A binder at this site had to satisfy two kinds of chemistry at once: a helix crowded with acidic and basic side chains and, beside it, a largely hydrophobic N-terminal loop. The target was the UPF0145 protein BRADO6695 from Bradyrhizobium sp., and the binder was an antibody Fv. All structures and outcomes here were computed, so they are plausible predictions that no measurement has verified.

Target sequence: MEPSMIVVTTENVTGYRTVRMLGQCFGVVVRSRGIGGNFIASLRSIVGGEIHEYTQMLEEARRHALDRLVHNATSMGANAIVMMRFDSAEIGQTMSEIVAYGTAAVIEPAR

Starting binder: VH: QITLKESGPTLVKPTQTLTLTCTFSGFSSLNLQFDISWIRQPPGKALEWLALIRDYFKNYNNPSLKSRLTVTKDTSKNQVVLTMTNMDPVDTATYYCARTGLFYAFDYWGQGTLVTVSS VL: DIQMTQSPSSLSTSVGDRVTITCRASQGIDMDLAWYQQKPGKAPKLLIYEASTLQSGVASRFSGSGSGTDFTFTISSLQPEDVATYFCQQSDSFPLTFGQGTKLEIK

Backbone model:
């Protein structure tokens, strides 16, 4: 695991200059929303308002996708990811796809 | 170099509140994954994860400790603070702060501080 | 909570031997497992994360494998500096939990 990775949603990092753009990279997670997981039992008693178990599941799926993105960018030799975004889709009625993506780059402190 | 160091009292009386500070350095201000956990280890026993504080995601406390735990982060001082109320002799342990890295693996640890809870 | 059970609880073997330690989760945790080394009076050191990925700067004699509930940690050729206690840790769900440890000694 690399000591650090700078991740931003902007094109540039303030105080840094881009030495090299390494290309696009992705981190993908697919999670079950229903059948076959511990999560189903916790959802059976949901009363109106926010479904906290779903919120927690989605937050952790985003973190996991982001971790995969960072891991993959590190393999490309990156120390930064710029223009990072999340995207999500449903796969049938029972699964969610979460994608984290961005541009892997090498940056250095500006003079 | 990423470093973490625990500081605080080493002796606490039962029922008192423990406050520990984790001081960290060697990170970028824009670093993703500079999340901190508190982890303890009673003498000769397994590690127990206590709490996780994160910059961009929800924090967690170990439910076995209920509302006894509070963890806060002061970015201006590079510090994370653990507060644990109503200390008991069973809480005697070495307390660590650790970076919670990718995939919730703890890749950098403080040296730990032994906290003894006794009358 | 997910319980992590290690086997054996202690192990004594010779320099150069292959060492195998196992870790069993009380429910499926996919690949969400890390291995740590801890020497007396020291903090744990991360060796392996995501079941099989070697941490940067860790010797190649260390390896991990498994998925689901059964995981294996291996030292291909034991060195004197490997005397320590080894722990697994699951990261599939909160609270994060550790195994009880396996104490490794040299005969």
């Amino acid at each position: 695991m690399e000591p650090s990775m700078i991740v931003v949603t902007t094109e540039n990092v303030t105080g840094y200059r881009t030495v090299r753009m390494l290309g696009q990279c992705f981190g993908v997670v697919v999670r079950s929303r229903g059948i076959g997981g511990n999560f189903i039992a916790s959802l059976r008693s949901i009363v109106g308002g926010e479904i906290h178990e779903y919120t927690q599941m989605l937050e952790e799926a985003r973190r996991h996708a982001l971790d995969r993105l960072v891991h993959n960018a590190t393999s490309m030799g990156a120390n930064a990811i710029v223009m990072m975004r999340f995207d999500s889709a449903e796969i049938g009625q029972t699964m969610s796809e979460i994608v984290a993506y961005g541009t892997a780059a090498v940056i250095e402190p500006a003079r | 170099q990423i470093t973490l160091k625990e500081s605080g009292p080493t002796l606490v009386k039962p029922t008192q509140t423990l406050t520990l500070t984790c001081t960290f350095s060697g990170f970028s201000s824009l670093n993703l994954q500079f999340d901190i956990s508190w982890i303890r280890q009673p003498p000769g026993k397994a590690l127990e994860w206590l709490a996780l504080i994160r910059d961009y995601f929800k924090n967690y406390n170990n439910p076995s400790l209920k509302s006894r735990l509070t963890v806060t982060k002061d970015t201006s001082k590079n510090q994370v603070v653990l507060t644990m109320t109503n200390m008991d002799p069973v809480d005697t342990a070495t307390y660590y702060c650790a970076r919670t890295g990718l995939f919730y693996a703890f890749d950098y640890w403080g040296q730990g501080t032994l906290v003894t809870v006794s009358s | 909570d997910i319980q992590m059970t290690q086997s054996p609880s202690s192990l004594s073997t010779s320099v150069g031997d292959r060492v195998t330690i196992t870790c069993r989760a009380s429910q499926g945790i996919d690949m969400d497992l890390a291995w740590y080394q801890q020497k007396p009076g020291k903090a744990p050191k991360l060796l392996i994360y995501e079941a099989s990925t070697l941490q940067s700067g860790v010797a190649s004699r260390f390896s991990g494998s498994g998925s689901g509930t059964d995981f294996t940690f291996t030292i291909s050729s034991l060195q004197p500096e490997d005397v320590a206690t080894y722990f697994c840790q699951q990261s599939d769900s909160f609270p994060l939990t550790f195994g009880q440890g396996t104490k490794l000694e040299i005969k």

Binder residues are marked HC (heavy chain) or LC (light chain), and unmarked residues belong to the target. Numbering runs sequentially along each chain, without an antibody scheme.

## Mutant 1

Following HC G101L and HC F103Y, the binder was predicted to bind far less tightly than the start, which remained the working design. HC Gly101 had hydrogen-bonded to Arg63 through its backbone, and HC Phe103 had lain against His64, Asp67, Arg68 and His71. The mutant could not be placed reliably, so its contacts could not identify the cause.

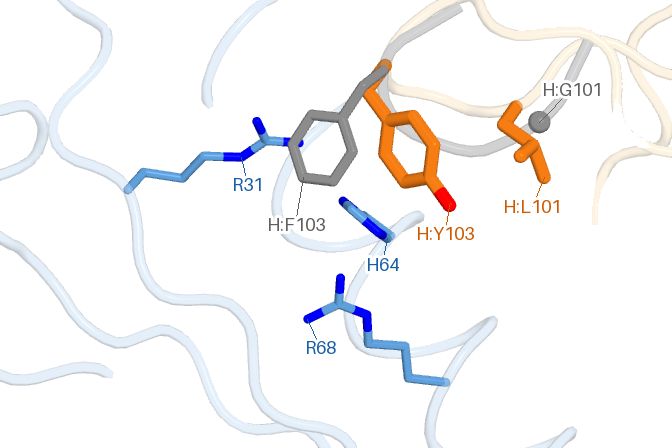
HC G101L and F103Y near Arg31, His64 and Arg68, with the old binder overlaid on the new pose, old side chains gray, new ones orange and target residues blue. The close-ups each come from a single predicted structure, whose polar contacts are dashed; the text follows the consensus of the predictions, so the two can differ.

## Mutant 2

When HC S28L and HC Q33L were introduced, the prediction was steady binding. HC Leu28 only grazed Ile6, where serine had packed, and HC Leu33 lost glutamine's hydrogen bonds to Arg63 and Asp67. Those bonds therefore seemed dispensable.

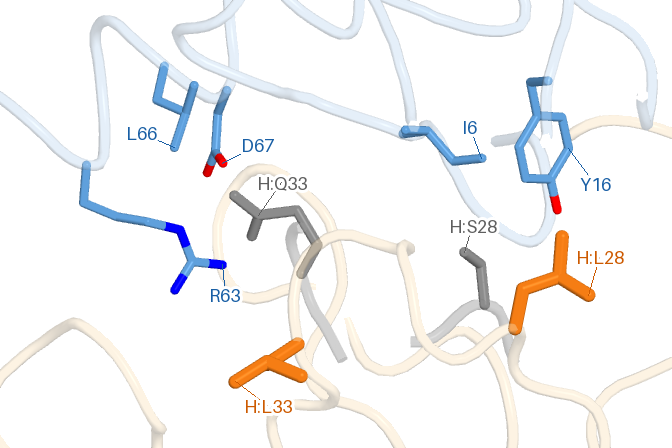
HC S28L and Q33L with Ile6, Tyr16, Arg63, Leu66 and Asp67.

## Mutant 3

The HC Q33Y mutant was expected to keep the working design's affinity. Tyrosine packed against Arg63, Asp67 and Val70 and still hydrogen-bonded to Asp67, though no longer to Arg63. The wider contact brought no evident benefit.

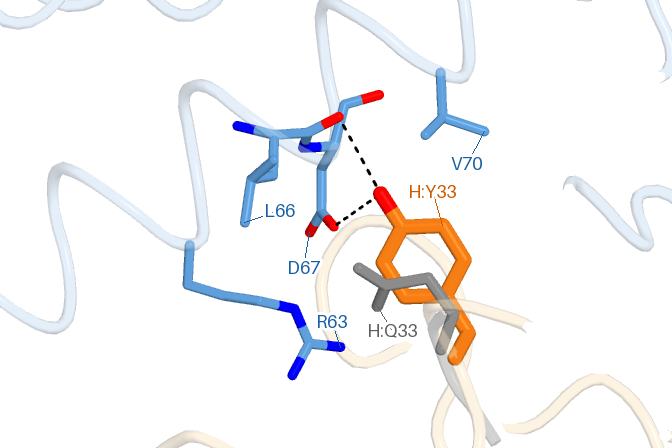
HC Q33Y with Arg63, Leu66, Asp67 and Val70.

## Mutant 4

All told, the mutant with HC N31M and HC Y60H was modelled to bind no differently. Methionine exchanged asparagine's contact with Ser4 for Ile6 and Val8. Histidine preserved tyrosine's packing against Gln56 and hydrogen bond to Glu60, which may have made it an adequate substitute.

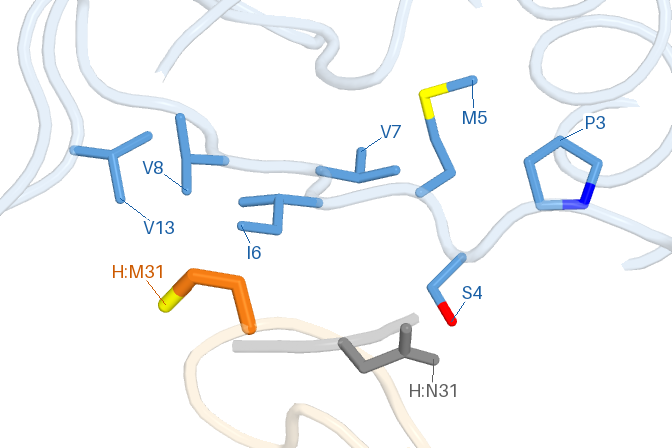
HC N31M beside the target loop, including Ser4, Ile6 and Val8.

## Mutant 5

Following HC N31S and HC Q33Y, predicted binding was about as tight as before. Serine rested against Ser4 as asparagine had, and tyrosine again kept a hydrogen bond to Asp67, so both largely filled the old roles.

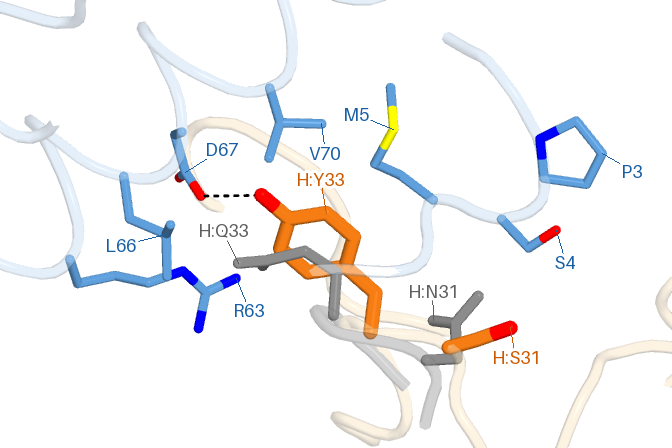
HC N31S and Q33Y with target residues including Ser4, Arg63 and Asp67.

## Mutant 6

Introducing LC S56L left computed binding steady. Leucine settled against Met1, which serine had only brushed. Chain ends are often mobile, so covering this one may have offered little.

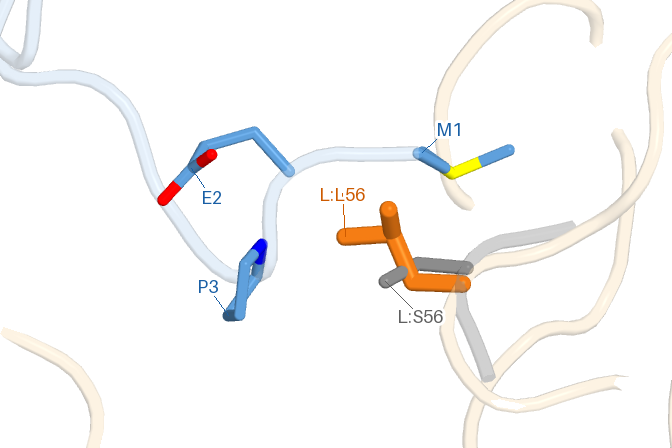
LC S56L with Met1, Glu2 and Pro3.

## Mutant 7

The mutant with HC Y104E and LC Q27L roughly kept its predicted affinity. HC Tyr104 had hydrogen-bonded to Glu60 and packed against Arg63, whereas glutamate sat near the like charges of Glu60 and Asp67. LC position 27 made no lasting contact either way. The contacts did not explain this tolerance.

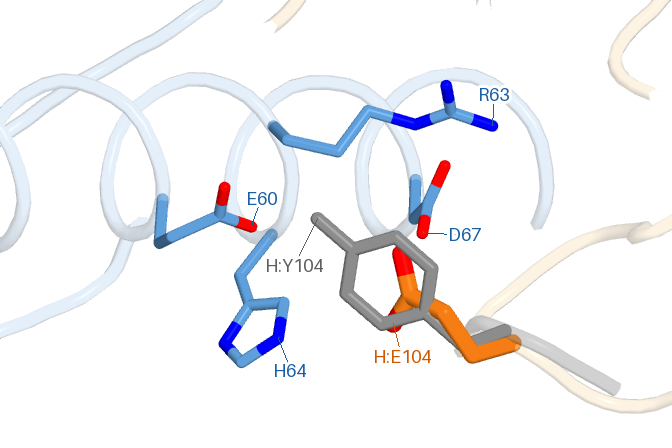
HC Y104E with Glu60, Arg63, His64 and Asp67.

## Mutant 8

Overall, HC Q33Y with HC Y60K made no appreciable difference to modelled binding. HC Tyr33 retained hydrogen bonds to Arg63 and Asp67. HC Lys60 scarcely reached Glu60, losing the old hydrogen bond and forming no salt bridge despite its complementary charge.

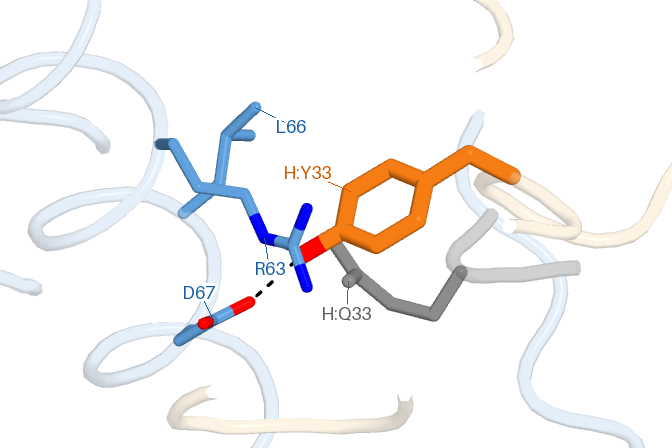
HC Q33Y with Arg63, Leu66 and Asp67.

## Mutant 9

Following HC D107I and LC S56W, the binder was predicted to bind less tightly. Both old residues had only skimmed Met1. Isoleucine now lay against Glu2, and tryptophan against Met1 and Pro3. Meanwhile HC Asp35 lost its salt bridge to Arg63, which may have outweighed the peripheral packing.

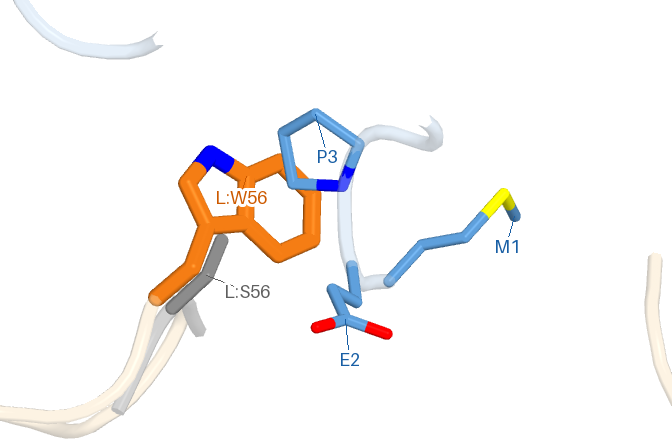
LC S56W with Met1, Glu2 and Pro3.

## Mutant 10

When HC N31S and HC Y60R were introduced, the prediction was tighter binding, and this mutant became the working design. Serine made only glancing contact around Ser4, while arginine replaced tyrosine's hydrogen bond to Glu60 with a salt bridge. Its long reach and broad charged group may have supplied what lysine had not, although neither swap was tested alone.

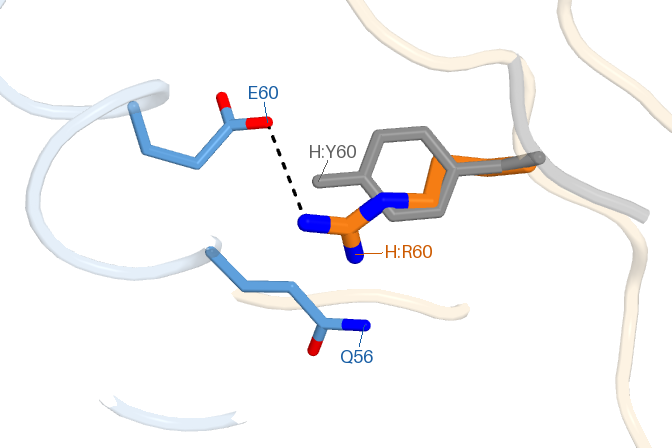
HC Y60R with Gln56 and Glu60.

## Mutant 11

The mutant with HC L32W and HC D107S was expected to match the working design's affinity and was not kept. Tryptophan extended leucine's contact with Val7 across Arg63, Leu66, Asp67 and Val70, while serine gave up aspartate's contact with Met1. The larger footprint yielded no net gain.

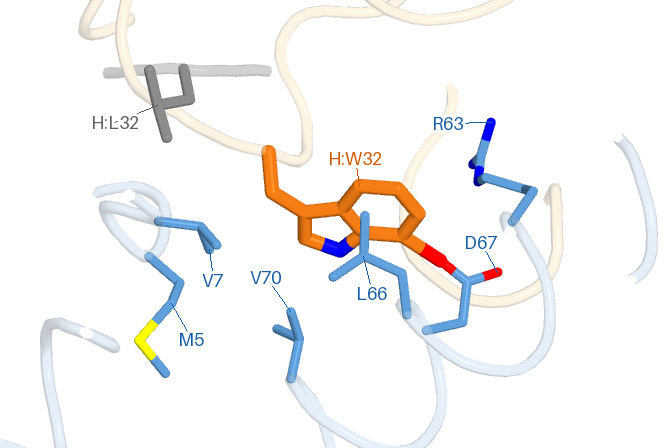
HC L32W with Met5, Val7, Arg63, Leu66, Asp67 and Val70, the old binder overlaid on the new pose.

## Mutant 12

All told, the HC S28L mutant was predicted to bind slightly more strongly, and it became the working design. Serine had only grazed Ile6 and Tyr16, whereas leucine packed against Ser4 and Ile6, probably burying a little hydrophobic surface. In mutant 2, with different neighbours, the same leucine had not settled so closely.

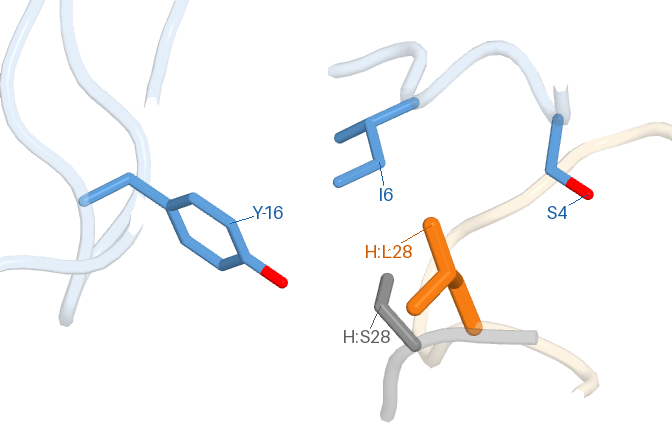
HC S28L with Ser4, Ile6 and Tyr16.

## Mutant 13

Following HC Q33F and HC F103R, modelled binding was less tight. HC Phe33 traded a hydrogen bond to the Met5 backbone for packing along the helix. HC Arg103 gained a salt bridge to Asp67 but lost the ring's contacts with Arg68 and His71. The new charge pair apparently could not offset what the two swaps cost.

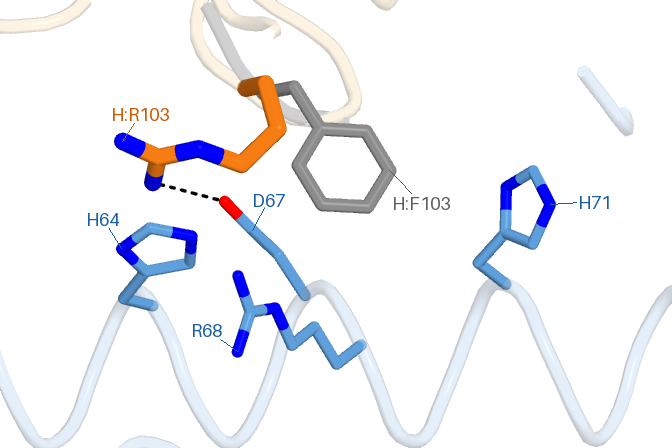
HC F103R with His64, Asp67, Arg68 and His71.

## Mutant 14

The mutant with HC R60H and HC R99L suffered a large loss of predicted affinity. Histidine gave up the salt bridge to Glu60, leucine pressed against Pro3 where arginine had made light contact, and the binder shifted. Since HC His60 had been tolerated in mutant 4, the missing bridge was perhaps only part of the cause.

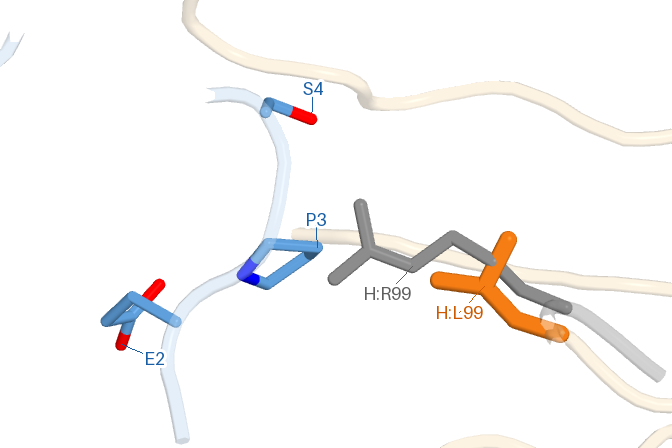
HC R99L with Glu2, Pro3 and Ser4.

## Mutant 15

With HC L28S and HC L30N introduced, predicted binding was probably looser. Both leucines had packed against Ile6, and HC Leu30 had shared a backbone hydrogen bond with Val7. Neither polar replacement held a lasting contact, suggesting that this loop suited a hydrophobic partner.

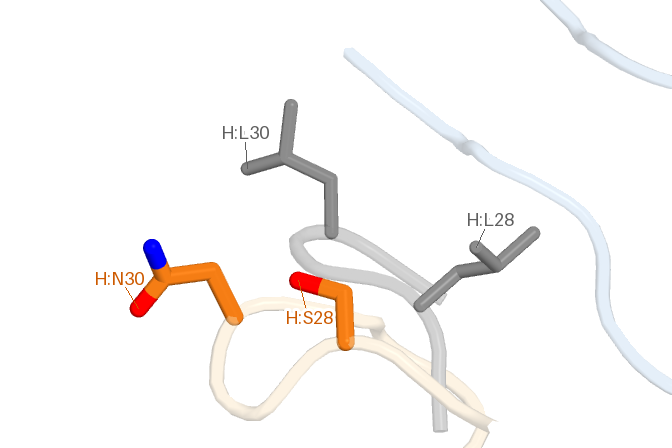
HC L28S and L30N, the old binder overlaid on the new pose, with no target residue near enough to draw.

## Mutant 16

Overall, the mutant with HC D35E and HC F103Y was computed to bind no differently. Glutamate preserved the salt bridge to Arg63. Tyrosine kept most of phenylalanine's packing and added a hydrogen bond to His71. Its acceptance here pointed to HC G101L as the likelier problem in mutant 1.

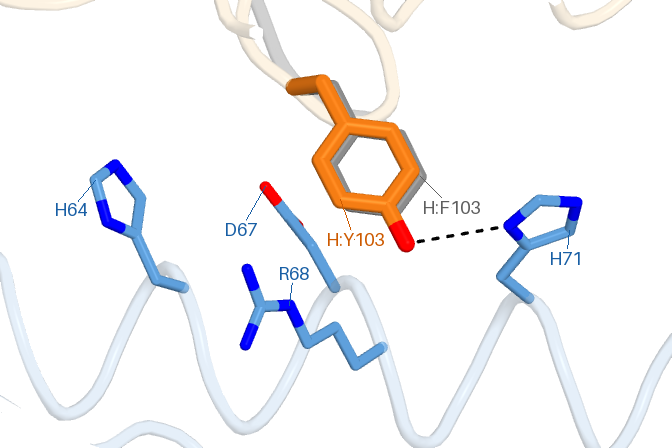
HC F103Y with His64, Asp67, Arg68 and His71.

## Mutant 17

Following HC D35F, the binder was predicted to bind far less tightly. Aspartate had paired with Arg63, and with phenylalanine no dependable binding arrangement emerged. Given that glutamate had been tolerated, the likely causes were the lost negative charge, the ring's bulk, or both.

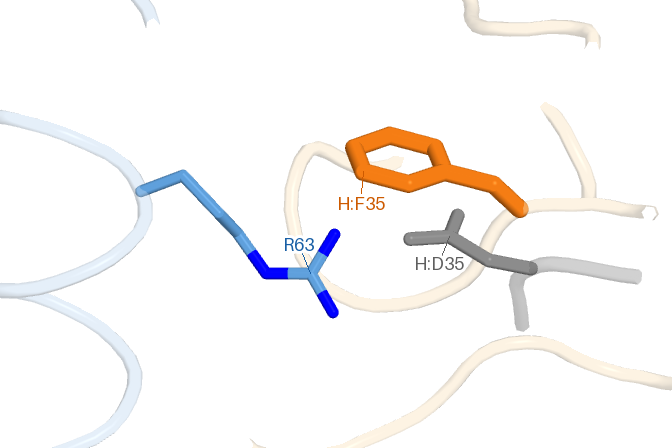
HC D35F with Arg63.

## Mutant 18

When HC K58S and LC D32E were introduced, the prediction was tighter binding, and both entered the working design. Serine kept lysine's backbone hydrogen bond to Glu59 and added a side-chain bond. Glutamate, longer than aspartate, turned a faint contact with His64 into a hydrogen bond. HC Arg60 also gained a salt bridge to Glu59. This richer polar network plausibly explained the gain, though neither swap was isolated.

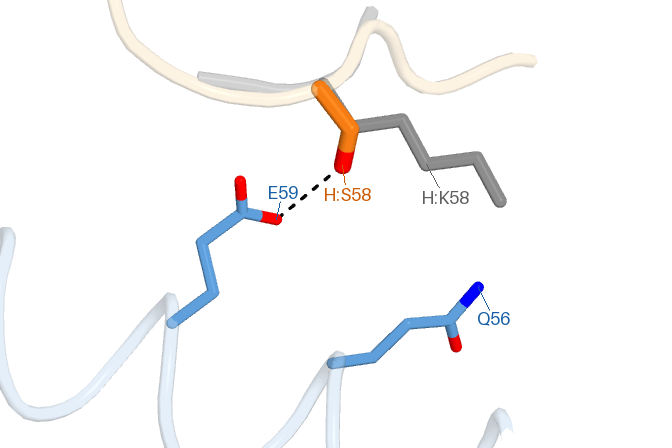
HC K58S with Gln56 and Glu59.

## Mutant 19

The HC L30N mutant was expected to keep the working design's affinity and was not adopted. Asparagine still lay against Ile6, though the backbone bond to Val7 disappeared. The probable loss in mutant 15 may therefore have come from removing HC Leu28, or both leucines together.

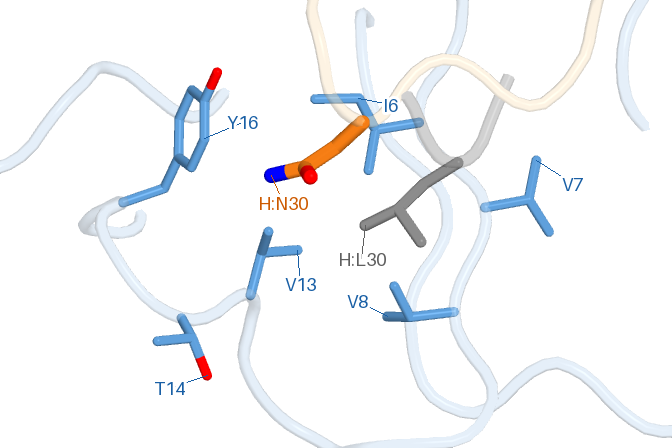
HC L30N with target residues including Ile6, Val7, Val8 and Tyr16.

## What the target wanted

The best design was mutant 18, carrying HC S28L, N31S, K58S and Y60R with LC D32E. It was predicted to bind far more strongly than the start.

Final binder: VH: QITLKESGPTLVKPTQTLTLTCTFSGFLSLSLQFDISWIRQPPGKALEWLALIRDYFSNRNNPSLKSRLTVTKDTSKNQVVLTMTNMDPVDTATYYCARTGLFYAFDYWGQGTLVTVSS VL: DIQMTQSPSSLSTSVGDRVTITCRASQGIDMELAWYQQKPGKAPKLLIYEASTLQSGVASRFSGSGSGTDFTFTISSLQPEDVATYFCQQSDSFPLTFGQGTKLEIK

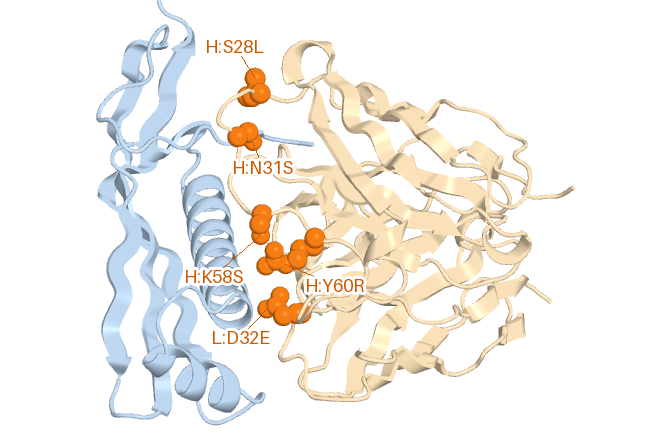
The whole final complex, with the target pale blue, the binder pale orange and side chains that differ from the start as orange spheres.

The predictions favored matching the helix's charges, with an acidic side chain at HC 35 for Arg63 and arginine at HC 60 for Glu59 and Glu60, which HC Arg54 also engaged. HC Ser58 and LC Glu32 were favored together as hydrogen-bond partners for Glu59 and His64. Around these, the predictions supported keeping glycine at HC 101, an aromatic ring at HC 103 and, more modestly, leucine at HC 28 against the N-terminal loop. HC Phe57 and HC Leu102 also packed along the helix but were never varied.

The clearest thing to avoid was a bulky, uncharged residue at HC 35. Paired swaps also cast doubt on leucine at HC 99 or HC 101, arginine at HC 103, and HC Ile107 combined with LC Trp56. Extra packing from HC positions 31 to 33, or against the target's first residues, brought no predicted gain, whereas the clearest gains accompanied well-placed polar partners for the helix.